A binder for this site has to solve two chemical problems at once. The target, a DUF3572 domain-containing protein from Alphaproteobacteria, presents a largely helical surface on which leucines, alanines and a glycine lie among acidic side chains, with a lysine close by. The nonpolar patches call for close-fitting, water-shedding side chains, while the charged groups call for partners of opposite charge or suitable polarity. The binder was an antibody Fv, made of a heavy-chain domain (VH) and a light-chain domain (VL). Every structure and every effect on binding described here was computed by a structure prediction model, not measured. Residues are numbered sequentially along each chain as shown, not by an antibody scheme.

Target: MREQGRARDNGPCMVRPDPAPDPETLALMALAYIAGDSDLLERFLALSGLDLEGLKARAQDPNLLGAILDFLLAHEPDLMAFASHSQVLPESIAAARRKLPGAAIID

Starting design: VH: QVQLQQSGAELVKPGASVKLSCKASGYTFTIFYMYWVKQRPGQGLEWIGEIDPKNGETNFNEKFKSKATLTVDKSSSTAYMQLSSLTSEDSAVYYCTRHLFLPYWGQGTLVTVSA VL: DIQMTQSPASLSVSVGETVTITCRASENVIIFLAWYQQKQGKSPQLLVYAGNQLADGVPSRFSGSGSGTQYSLKINSLQSEDFGSYYCQHDLKSPVTFGGGTKLEIK

Predicted complex (target, then binder):
């Protein structure tokens, strides 16, 4: 008369991922990651033309924050390592870059 | 491997001067500021000052500005700190450390000022 | 000058407990904040850099949190080797300053 359906129902494992960091926070995390590796930091300073004083003075400058993400986005092994370290998707890093000044315009 | 190797312990008389060394290896010496930290026995950490190895520019904690002189020798990747007009207040362990973000510390140099 | 106010000055706790040490900066230090552990007779050992990044080789029971002017170091399931002194330090601008320290003692 009455049908009893039994769905397999263990419920999903309730992982509540943190929201993706805002673009400025993500760029600061990237800066901390770069600074944790002397070779990576040396390459970034060489490409940007900055010294450490200039880097510290501009740590809240959105243009520098954008350049930090560009540095990682331009080098897939570095991007993937940062993404894994920070537990964020590479796509989220690219999205954050677009929200900071100086991003390339894509039609 | 980043390493900061400091010079050995010093036993000196009041009024004298001492020059401590910190030899850096495992990284490009001129990219990172070198700074010096004082710790008296059983006390906390005090920042003395910093030097930019690229150009020799320094900044000091005002407390130490007349006490300490910081220099570098780029060819040997070595930073130096001279402490002048020593008193018992200068008896401490002195550390060199490389900043930014991920600092590396030398092993420390004990300076004992004793009559 | 940026003052670092660290609390508590000392703690007496048992193995297995969880402790939290706090550090307040008088100005926003962005992410230029580190935590150190110091055992008697040894140089300081880096635990946390950039506010929340765990240094290599540091056990996962240590964690850093905070941003801006308030930062915390948390030690879960305290082990016998964790007793010693702890310091926070900003490195945003000169003069660089340390917190007053926290002495962590066995109860």
């Amino acid at each position: 008369m009455r049908e009893q359906g039994r769905a397999r129902d263990n419920g999903p494992c309730m992982v509540r991922p943190d929201p993706a960091p805002d673009p400025e926070t993500l760029a600061l995390m990237a800066l901390a990651y770069i600074a944790g590796d002397s070779d990576l930091l040396e390459r970034f300073l060489a490409l940007s033309g900055l010294d450490l004083e200039g880097l510290k003075a501009r740590a809240q400058d959105p243009n520098l924050l954008g350049a930090i993400l560009d540095f990682l986005l331009a080098h897939e092994p570095d991007l993937m390592a940062f993404a894994s370290h920070s537990q964020v998707l590479p796509e989220s890093i690219a999205a954050a870059r677009r929200k900071l000044p100086g991003a390339a315009i894509i039609d | 491997q980043v390493q900061l190797q400091q010079s050995g312990a010093e036993l000196v008389k009041p009024g004298a001067s001492v020059k401590l060394s910190c030899k850096a290896s495992g990284y490009t010496f001129t990219i990172f500021y070198m700074y010096w930290v004082k710790q008296r026995p059983g006390q906390g950490l005090e920042w003395i000052g910093e030097i930019d190895p690229k150009n020799g520019e320094t900044n000091f904690n005002e407390k130490f500005k007349s006490k300490a002189t910081l220099t570098v020798d780029k060819s040997s990747s070595t930073a130096y700190m001279q402490l002048s007009s020593l008193t018992s207040e200068d008896s401490a362990v002195y550390y060199c450390t490389r900043h930014l973000f991920l600092p590396y510390w030398g092993q420390g140099t004990l300076v004992t000022v004793s009559a | 000058d940026i003052q670092m106010t660290q609390s508590p000055a000392s703690l007496s706790v048992s193995v297995g407990e969880t402790v939290t040490i706090t550090c307040r900066a008088s100005e926003n230090v962005i992410i230029f904040l580190a935590w150190y552990q110091q055992k008697q007779g040894k140089s300081p050992q880096l635990l946390v850099y950039a506010g929340n990044q765990l240094a290599d080789g540091v056990p996962s029971r240590f964690s850093g949190s905070g941003s801006g002017t308030q930062y915390s170091l948390k030690i879960n399931s305290l082990q016998s080797e964790d007793f010693g002194s702890y310091y926070c330090q900003h490195d945003l601008k000169s003069p660089v300053t340390f917190g007053g320290g926290t002495k962590l003692e066995i109860k």

In the starting design, the VH loops lay mainly over the target's Leu31, Leu41 and Leu52 and beside its acidic residues. The VL loops reached the target's Leu28, Lys56 and Gln60. This was the first lead, and each substitution below was made on the lead of its moment.

For this binder, Phe32 to Leu in VL was predicted to be binding-neutral. Phe32, in CDR-L1, had covered the target's Lys56 and Ala59; Leu32 made only slight contact with Leu28 and Ala59. VH Tyr33 and Tyr35 picked up contacts with Lys56, which may have offset the smaller side chain. The starting design stayed the current lead.

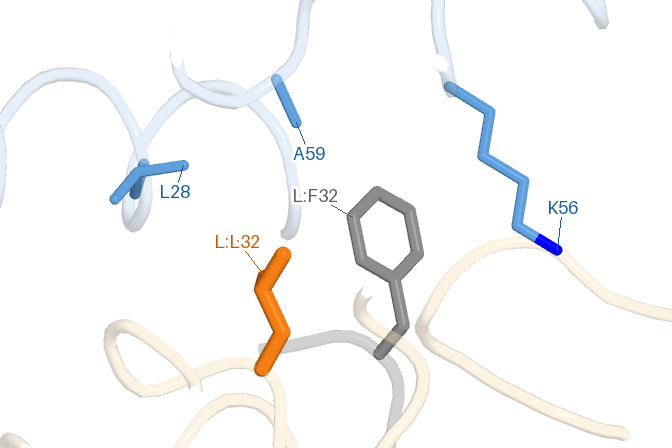
VL Phe32 to Leu, with the old side chain in gray, the new one in orange and the target's Leu28, Lys56 and Ala59 in blue. Here and below, any dashes link polar atoms that lie close in one sampled model; the text goes by what most predictions agree on, which may be fewer bonds.

What Tyr33 to Gln in VH was predicted to do to binding was strengthen it. Tyr33, in CDR-H1, had packed against the target's Leu52 and hydrogen-bonded to Glu53, whereas Gln33 only grazed Glu53. Elsewhere, VH Lys54 formed a salt bridge with Asp51, and VL Gln53 settled against Ala32. The local contacts thinned, so they do not explain the gain; the new charge pair may have contributed. This design became the current lead.

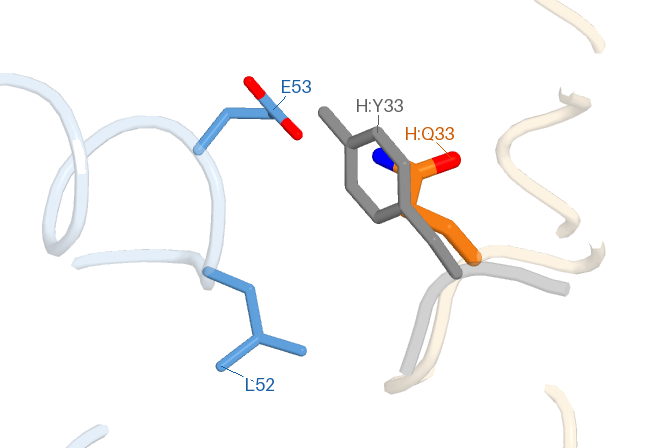
VH Tyr33 to Gln beside the target's Leu52 and Glu53.

Ile31 to Tyr in VH, applied to the current lead, was predicted to yield a much looser binder of the target. Both the old and the new side chain of this CDR-H1 residue lay against the target's Glu42. The salt bridge between VH Lys54 and Asp51 disappeared, while the backbone of VH Thr28 gained a hydrogen bond to Glu42. These changes hardly account for so large a loss, though the bulk of tyrosine may have fitted poorly. The lead was unchanged.

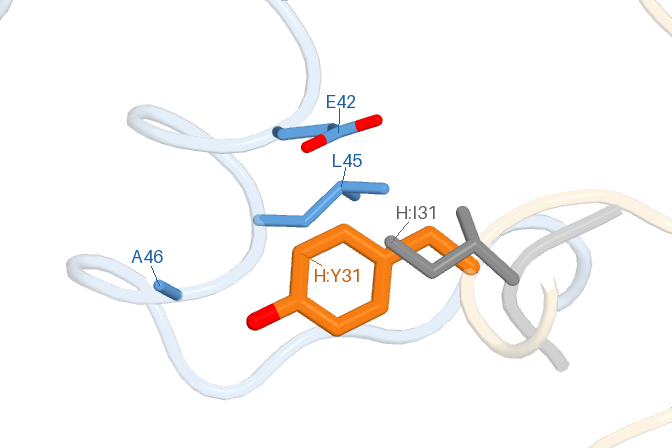
VH Ile31 to Tyr near the target's Glu42, Leu45 and Ala46.

Should the binder carry Tyr49 to Phe in VL, its affinity for the target was expected to hold steady. Tyr49 is a framework residue, and its ring rested on the target's Gly36. Phe49 did the same, which suggests that the hydroxyl group mattered little here. The current lead was kept.

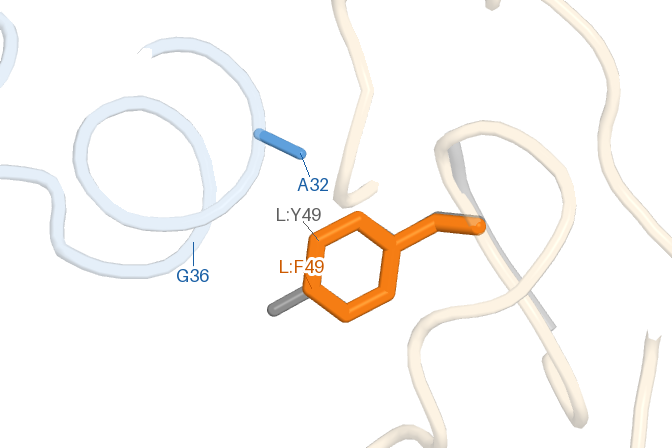
VL Tyr49 to Phe beside the target's Ala32 and Gly36.

Introducing Thr28 to Ser in VH was predicted to keep the binder's affinity for the target. This CDR-H1 residue made slight contact with the target's Glu42 before and after the exchange. Threonine and serine are both small and carry a hydroxyl, so the similar result is unsurprising. Minor packing also appeared between VH His99 and Lys56 and between VL Ile31 and Ala32. The lead did not change.

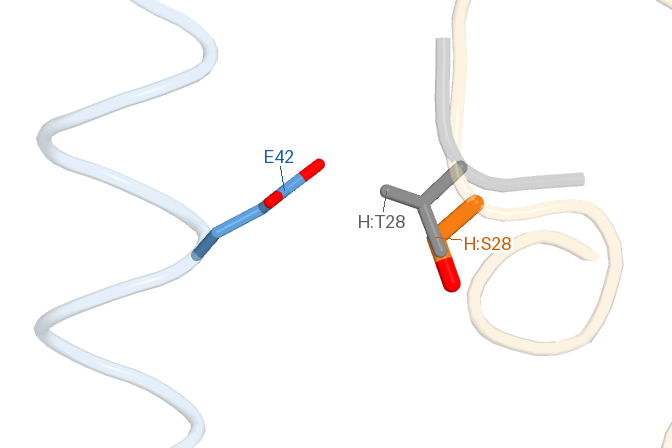
VH Thr28 to Ser near the target's Glu42.

The Tyr49 to Arg variant in VL, set against the current lead, was predicted to be an equivalent binder of the target. The ring's packing on the target's Gly36 gave way to a hydrogen bond from the Arg49 side chain to the backbone of Ala32. VL Ala50 and Gln53 lost their packing on Ala32, and Gln53 also lost its hydrogen bond to His85. The new polar contact may have compensated for these losses. The lead stayed in place.

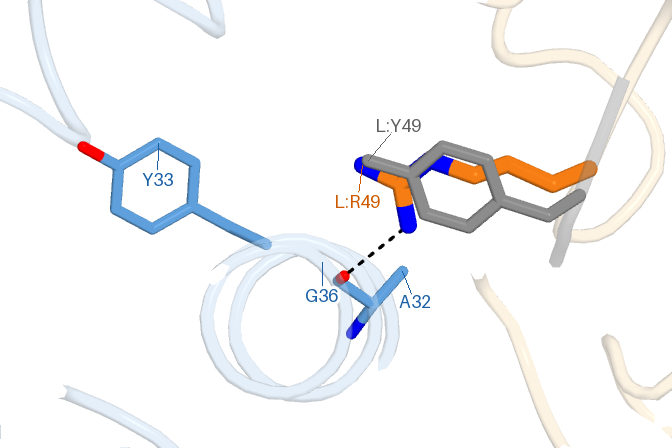
VL Tyr49 to Arg with the target's Ala32, Tyr33 and Gly36.

For this binder, Arg98 to Ser in VH was predicted to be binding-neutral. In the current lead, Arg98 of CDR-H3 only brushed the target's Ser38, and Ser98 held no lasting contact. With so little contact to lose, removing the long charged side chain plausibly cost little. The Lys54–Asp51 salt bridge also vanished without a predicted penalty. The lead was not replaced.

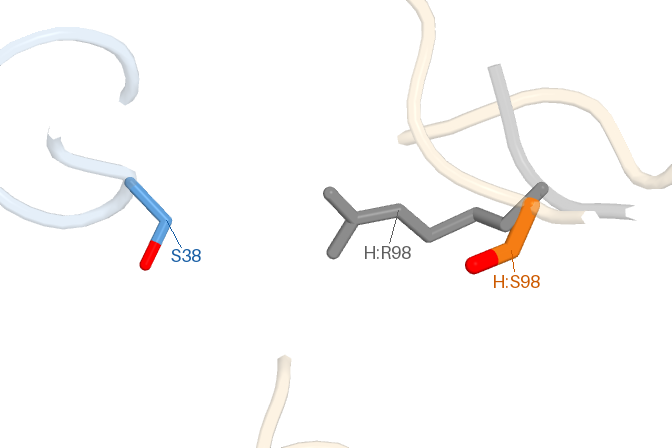
VH Arg98 to Ser near the target's Ser38.

What Ile30 to His in VL was predicted to do to binding was weaken it greatly. Ile30, in CDR-L1, had nestled against the target's Leu28, Ala59 and Gln60. His30 kept only Gln60, adding a hydrogen bond to it. VH Gln33 gained contacts with Glu53, but these did not rescue the design. A likely reason is that a polar ring replaced a nonpolar side chain beside Leu28 and Ala59. The lead stood.

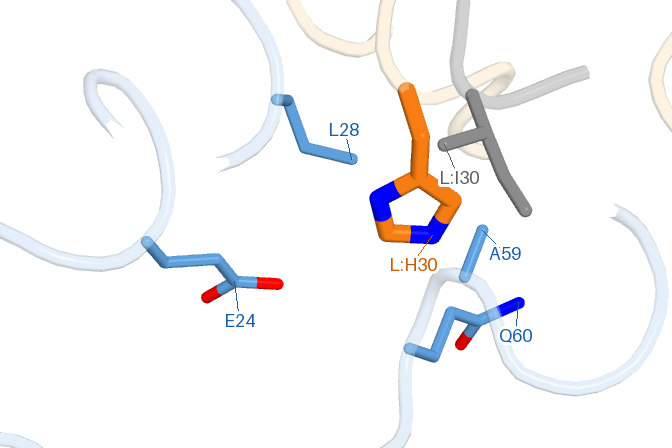
VL Ile30 to His among the target's Glu24, Leu28, Ala59 and Gln60.

Asp91 to Asn in VL, applied to the current lead, was predicted to yield a looser binder of the target. Asp91, in CDR-L3, had met the target's Lys56 twice: through a backbone hydrogen bond and through a salt bridge. Asn91 retained the backbone bond but, being uncharged, could not form the salt bridge. Losing that charge pairing probably explains the drop. The lead was retained.

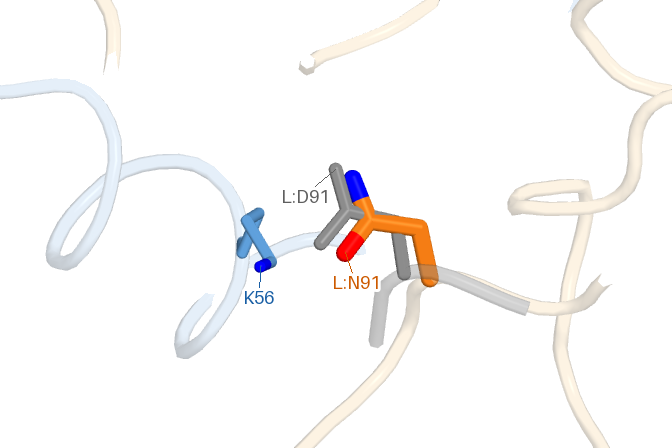
VL Asp91 to Asn facing the target's Lys56.

Should the binder carry Asp91 to Trp in VL, its affinity for the target was predicted to fall. Trp91 kept the backbone hydrogen bond to the target's Lys56 and laid its large ring system against that residue, but the salt bridge was gone. VH Leu100 and Phe101 also gained packing on the target's alanines. It appears that aromatic packing did not make up for the missing negative charge. The current lead remained.

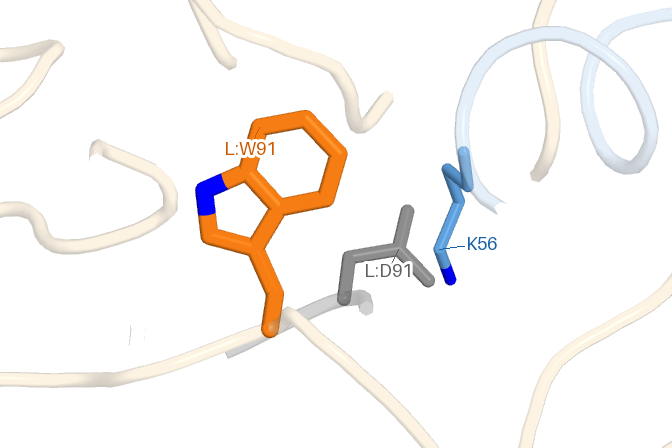
VL Asp91 to Trp against the target's Lys56.

Introducing Ile30 to Thr in VL was predicted to lower the binder's affinity for the target. Thr30 still touched the target's Gln60 but gave up Leu28 and Ala59. Contacts from VL Tyr49, Ala50 and Gln53 to Gly36 and Ala32 were lost as well. Threonine is smaller and more polar than isoleucine, which probably left the nonpolar surface less well covered. The lead was unaltered.

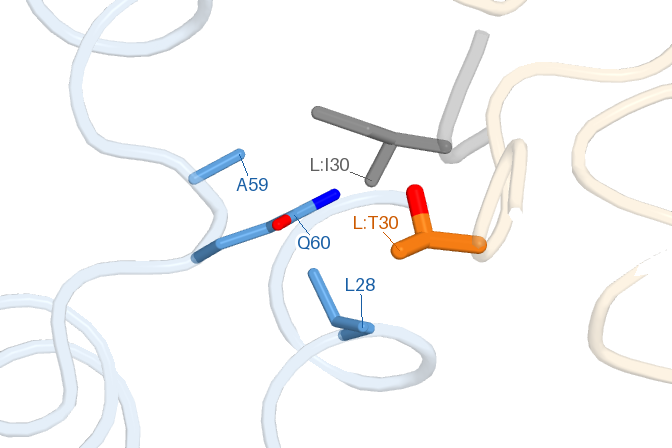
VL Ile30 to Thr beside the target's Leu28, Ala59 and Gln60.

The Phe32 to Met variant in VH, set against the current lead, was predicted to be an equivalent binder of the target. Phe32, in CDR-H1, had packed on the target's Leu41 and Leu52, which Met32 met only lightly. VH His99 moved onto Leu52, and VH Leu102 onto Asp37 and Ser38. Methionine is also nonpolar, and the neighboring contacts may have covered the difference. The lead carried on.

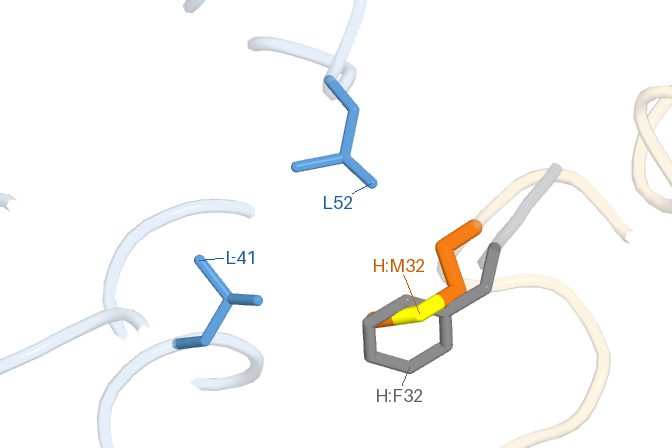
VH Phe32 to Met with the target's Leu41 and Leu52.

For this binder, Asp91 to Tyr in VL was predicted to hinder binding severely. The model could not place the variant reliably, so no new contacts can be described. What can be said is that tyrosine lacks the negative charge with which Asp91 had paired with the target's Lys56, in line with the losses seen for Asn and Trp. The lead was preserved.

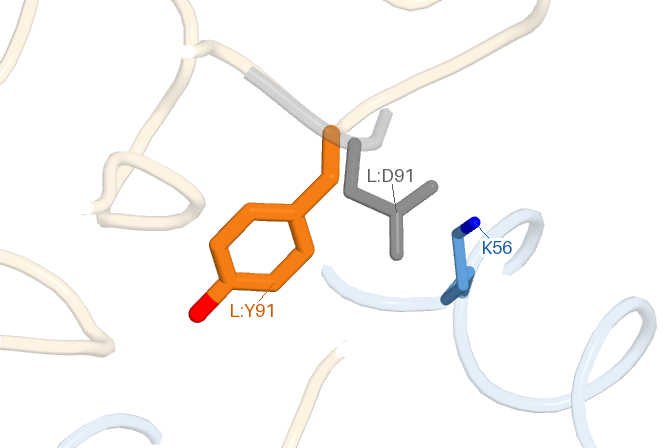
VL Asp91 to Tyr near the target's Lys56.

What Arg98 to Lys in VH was predicted to do to binding was leave it as is. Lys98 kept the positive charge but, like Ser98, had no stable contact with the target. The Lys54–Asp51 salt bridge was again absent. Charge at this CDR-H3 position therefore seemed to matter little. The same design continued as lead.

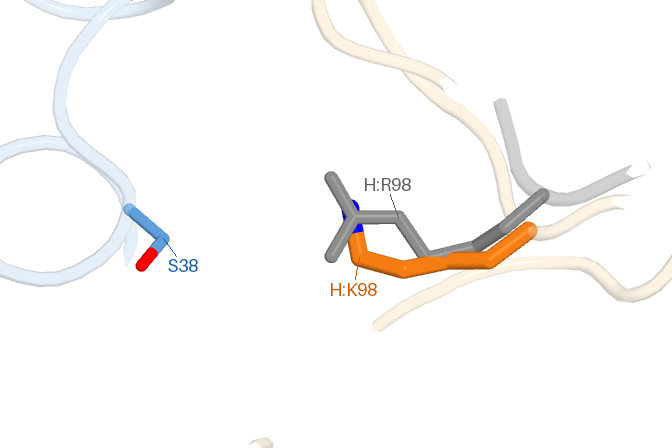
VH Arg98 to Lys near the target's Ser38.

Ile30 to Glu in VL, applied to the current lead, was predicted to yield a much looser binder of the target. Glu30 packed on the target's Gln60 and hydrogen-bonded to it, but lost Leu28 and Ala59. Placing a charged group where isoleucine had met nonpolar side chains is the probable cause, since a new polar contact had not saved His30 either. The lead was not displaced.

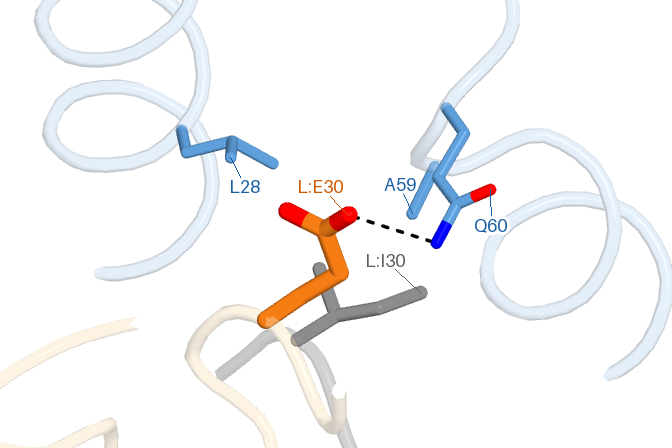
VL Ile30 to Glu beside the target's Leu28, Ala59 and Gln60.

Should the binder carry Tyr49 to Leu in VL, its affinity for the target was predicted to fall. Leu49 made only faint contact with the target's Ala32 and Gly36, and VH Phe101 lost its packing on Leu31. Leucine offers neither the flat ring of Tyr or Phe nor the hydrogen bonding of Arg, which may be why it fared worse than those three. The lead held.

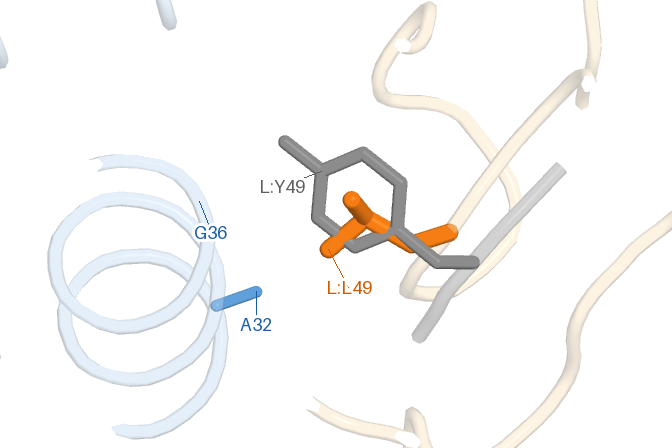
VL Tyr49 to Leu with the target's Ala32 and Gly36.

Introducing Leu100 to Phe in VH was predicted to raise the binder's affinity for the target. Leu100, in CDR-H3, had packed only on the target's Lys56. Phe100 reached Leu31, Ala35, Leu52 and Leu55 as well, while several VL contacts with Ala32 and Gly36 were lost. The larger aromatic side chain probably covered more of the nonpolar surface. This design became the current lead.

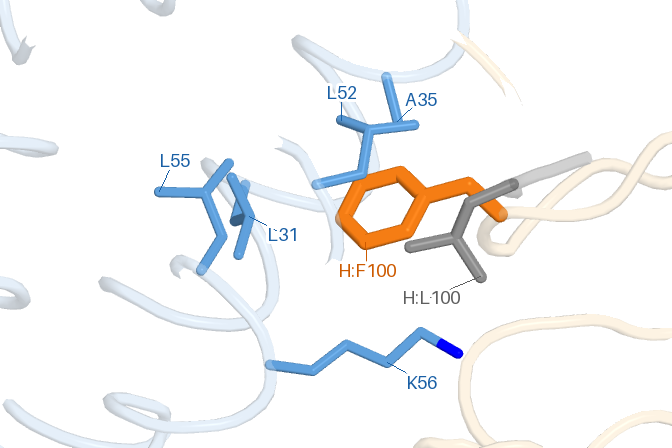
VH Leu100 to Phe among the target's Leu31, Ala35, Leu52, Leu55 and Lys56.

The His99 to Ser variant in VH, set against the current lead, was predicted to be a stronger binder of the target. Neither His99 nor Ser99, both in CDR-H3, held a steady contact with the target, and neighboring Phe100 lost its packing on Leu31 and Leu55. The contacts therefore do not explain the gain. The design became the current lead.

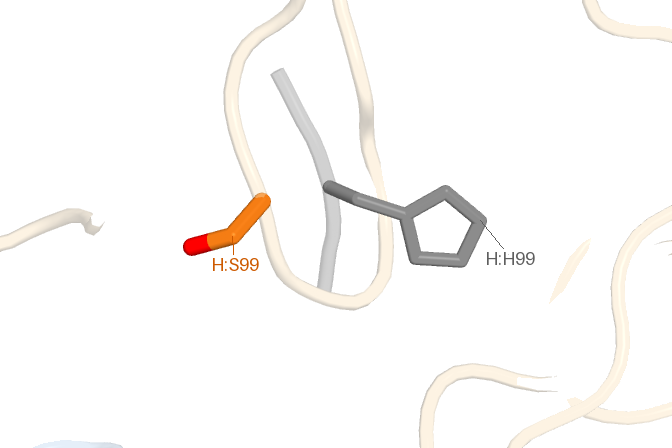
VH His99 to Ser in CDR-H3, with no target residue close enough to be drawn.

The best design overall was this last one, carrying Tyr33 to Gln, His99 to Ser and Leu100 to Phe in VH. It was predicted to bind far more strongly than the starting design.

Best design: VH: QVQLQQSGAELVKPGASVKLSCKASGYTFTIFQMYWVKQRPGQGLEWIGEIDPKNGETNFNEKFKSKATLTVDKSSSTAYMQLSSLTSEDSAVYYCTRSFFLPYWGQGTLVTVSA VL: DIQMTQSPASLSVSVGETVTITCRASENVIIFLAWYQQKQGKSPQLLVYAGNQLADGVPSRFSGSGSGTQYSLKINSLQSEDFGSYYCQHDLKSPVTFGGGTKLEIK

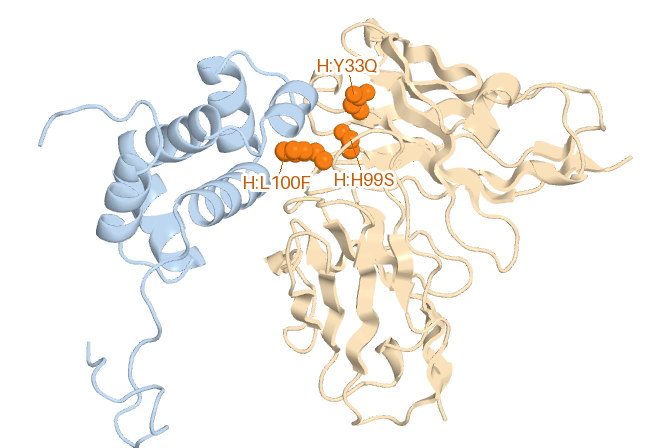
The whole complex, with the target in pale blue, the binder in pale orange and the substituted side chains as orange spheres.

Taken together, the predictions favor a binder that pairs nonpolar cover with one well-placed negative charge. At VL position 91 they favor aspartate facing the target's Lys56: Asn, Trp and Tyr all fared worse. At VL position 30 they favor isoleucine against Leu28 and Ala59, and polar or charged replacements are best avoided. At VH position 100 they favor a large aromatic side chain over Leu52, Ala35 and Lys56.

Other positions call for more caution. VL position 49 tolerated Tyr, Phe or Arg but not Leu. VH position 31 favored Ile over Tyr, and position 33 favored Gln over Tyr, though the contacts explain neither result well. Ser at VH position 99 was likewise favored without a visible cause. VH positions 28, 32 and 98, and VL position 32, accepted the few changes tried, so they seem less promising places to seek large gains. The salt bridge from VH Lys54 to Asp51 came and went without consistently tracking predicted affinity, and should not be taken as decisive. VH Glu50 and Asp52 still sit near the target's Glu53 and Asp51, where like charges should repel, but no substitution tested them.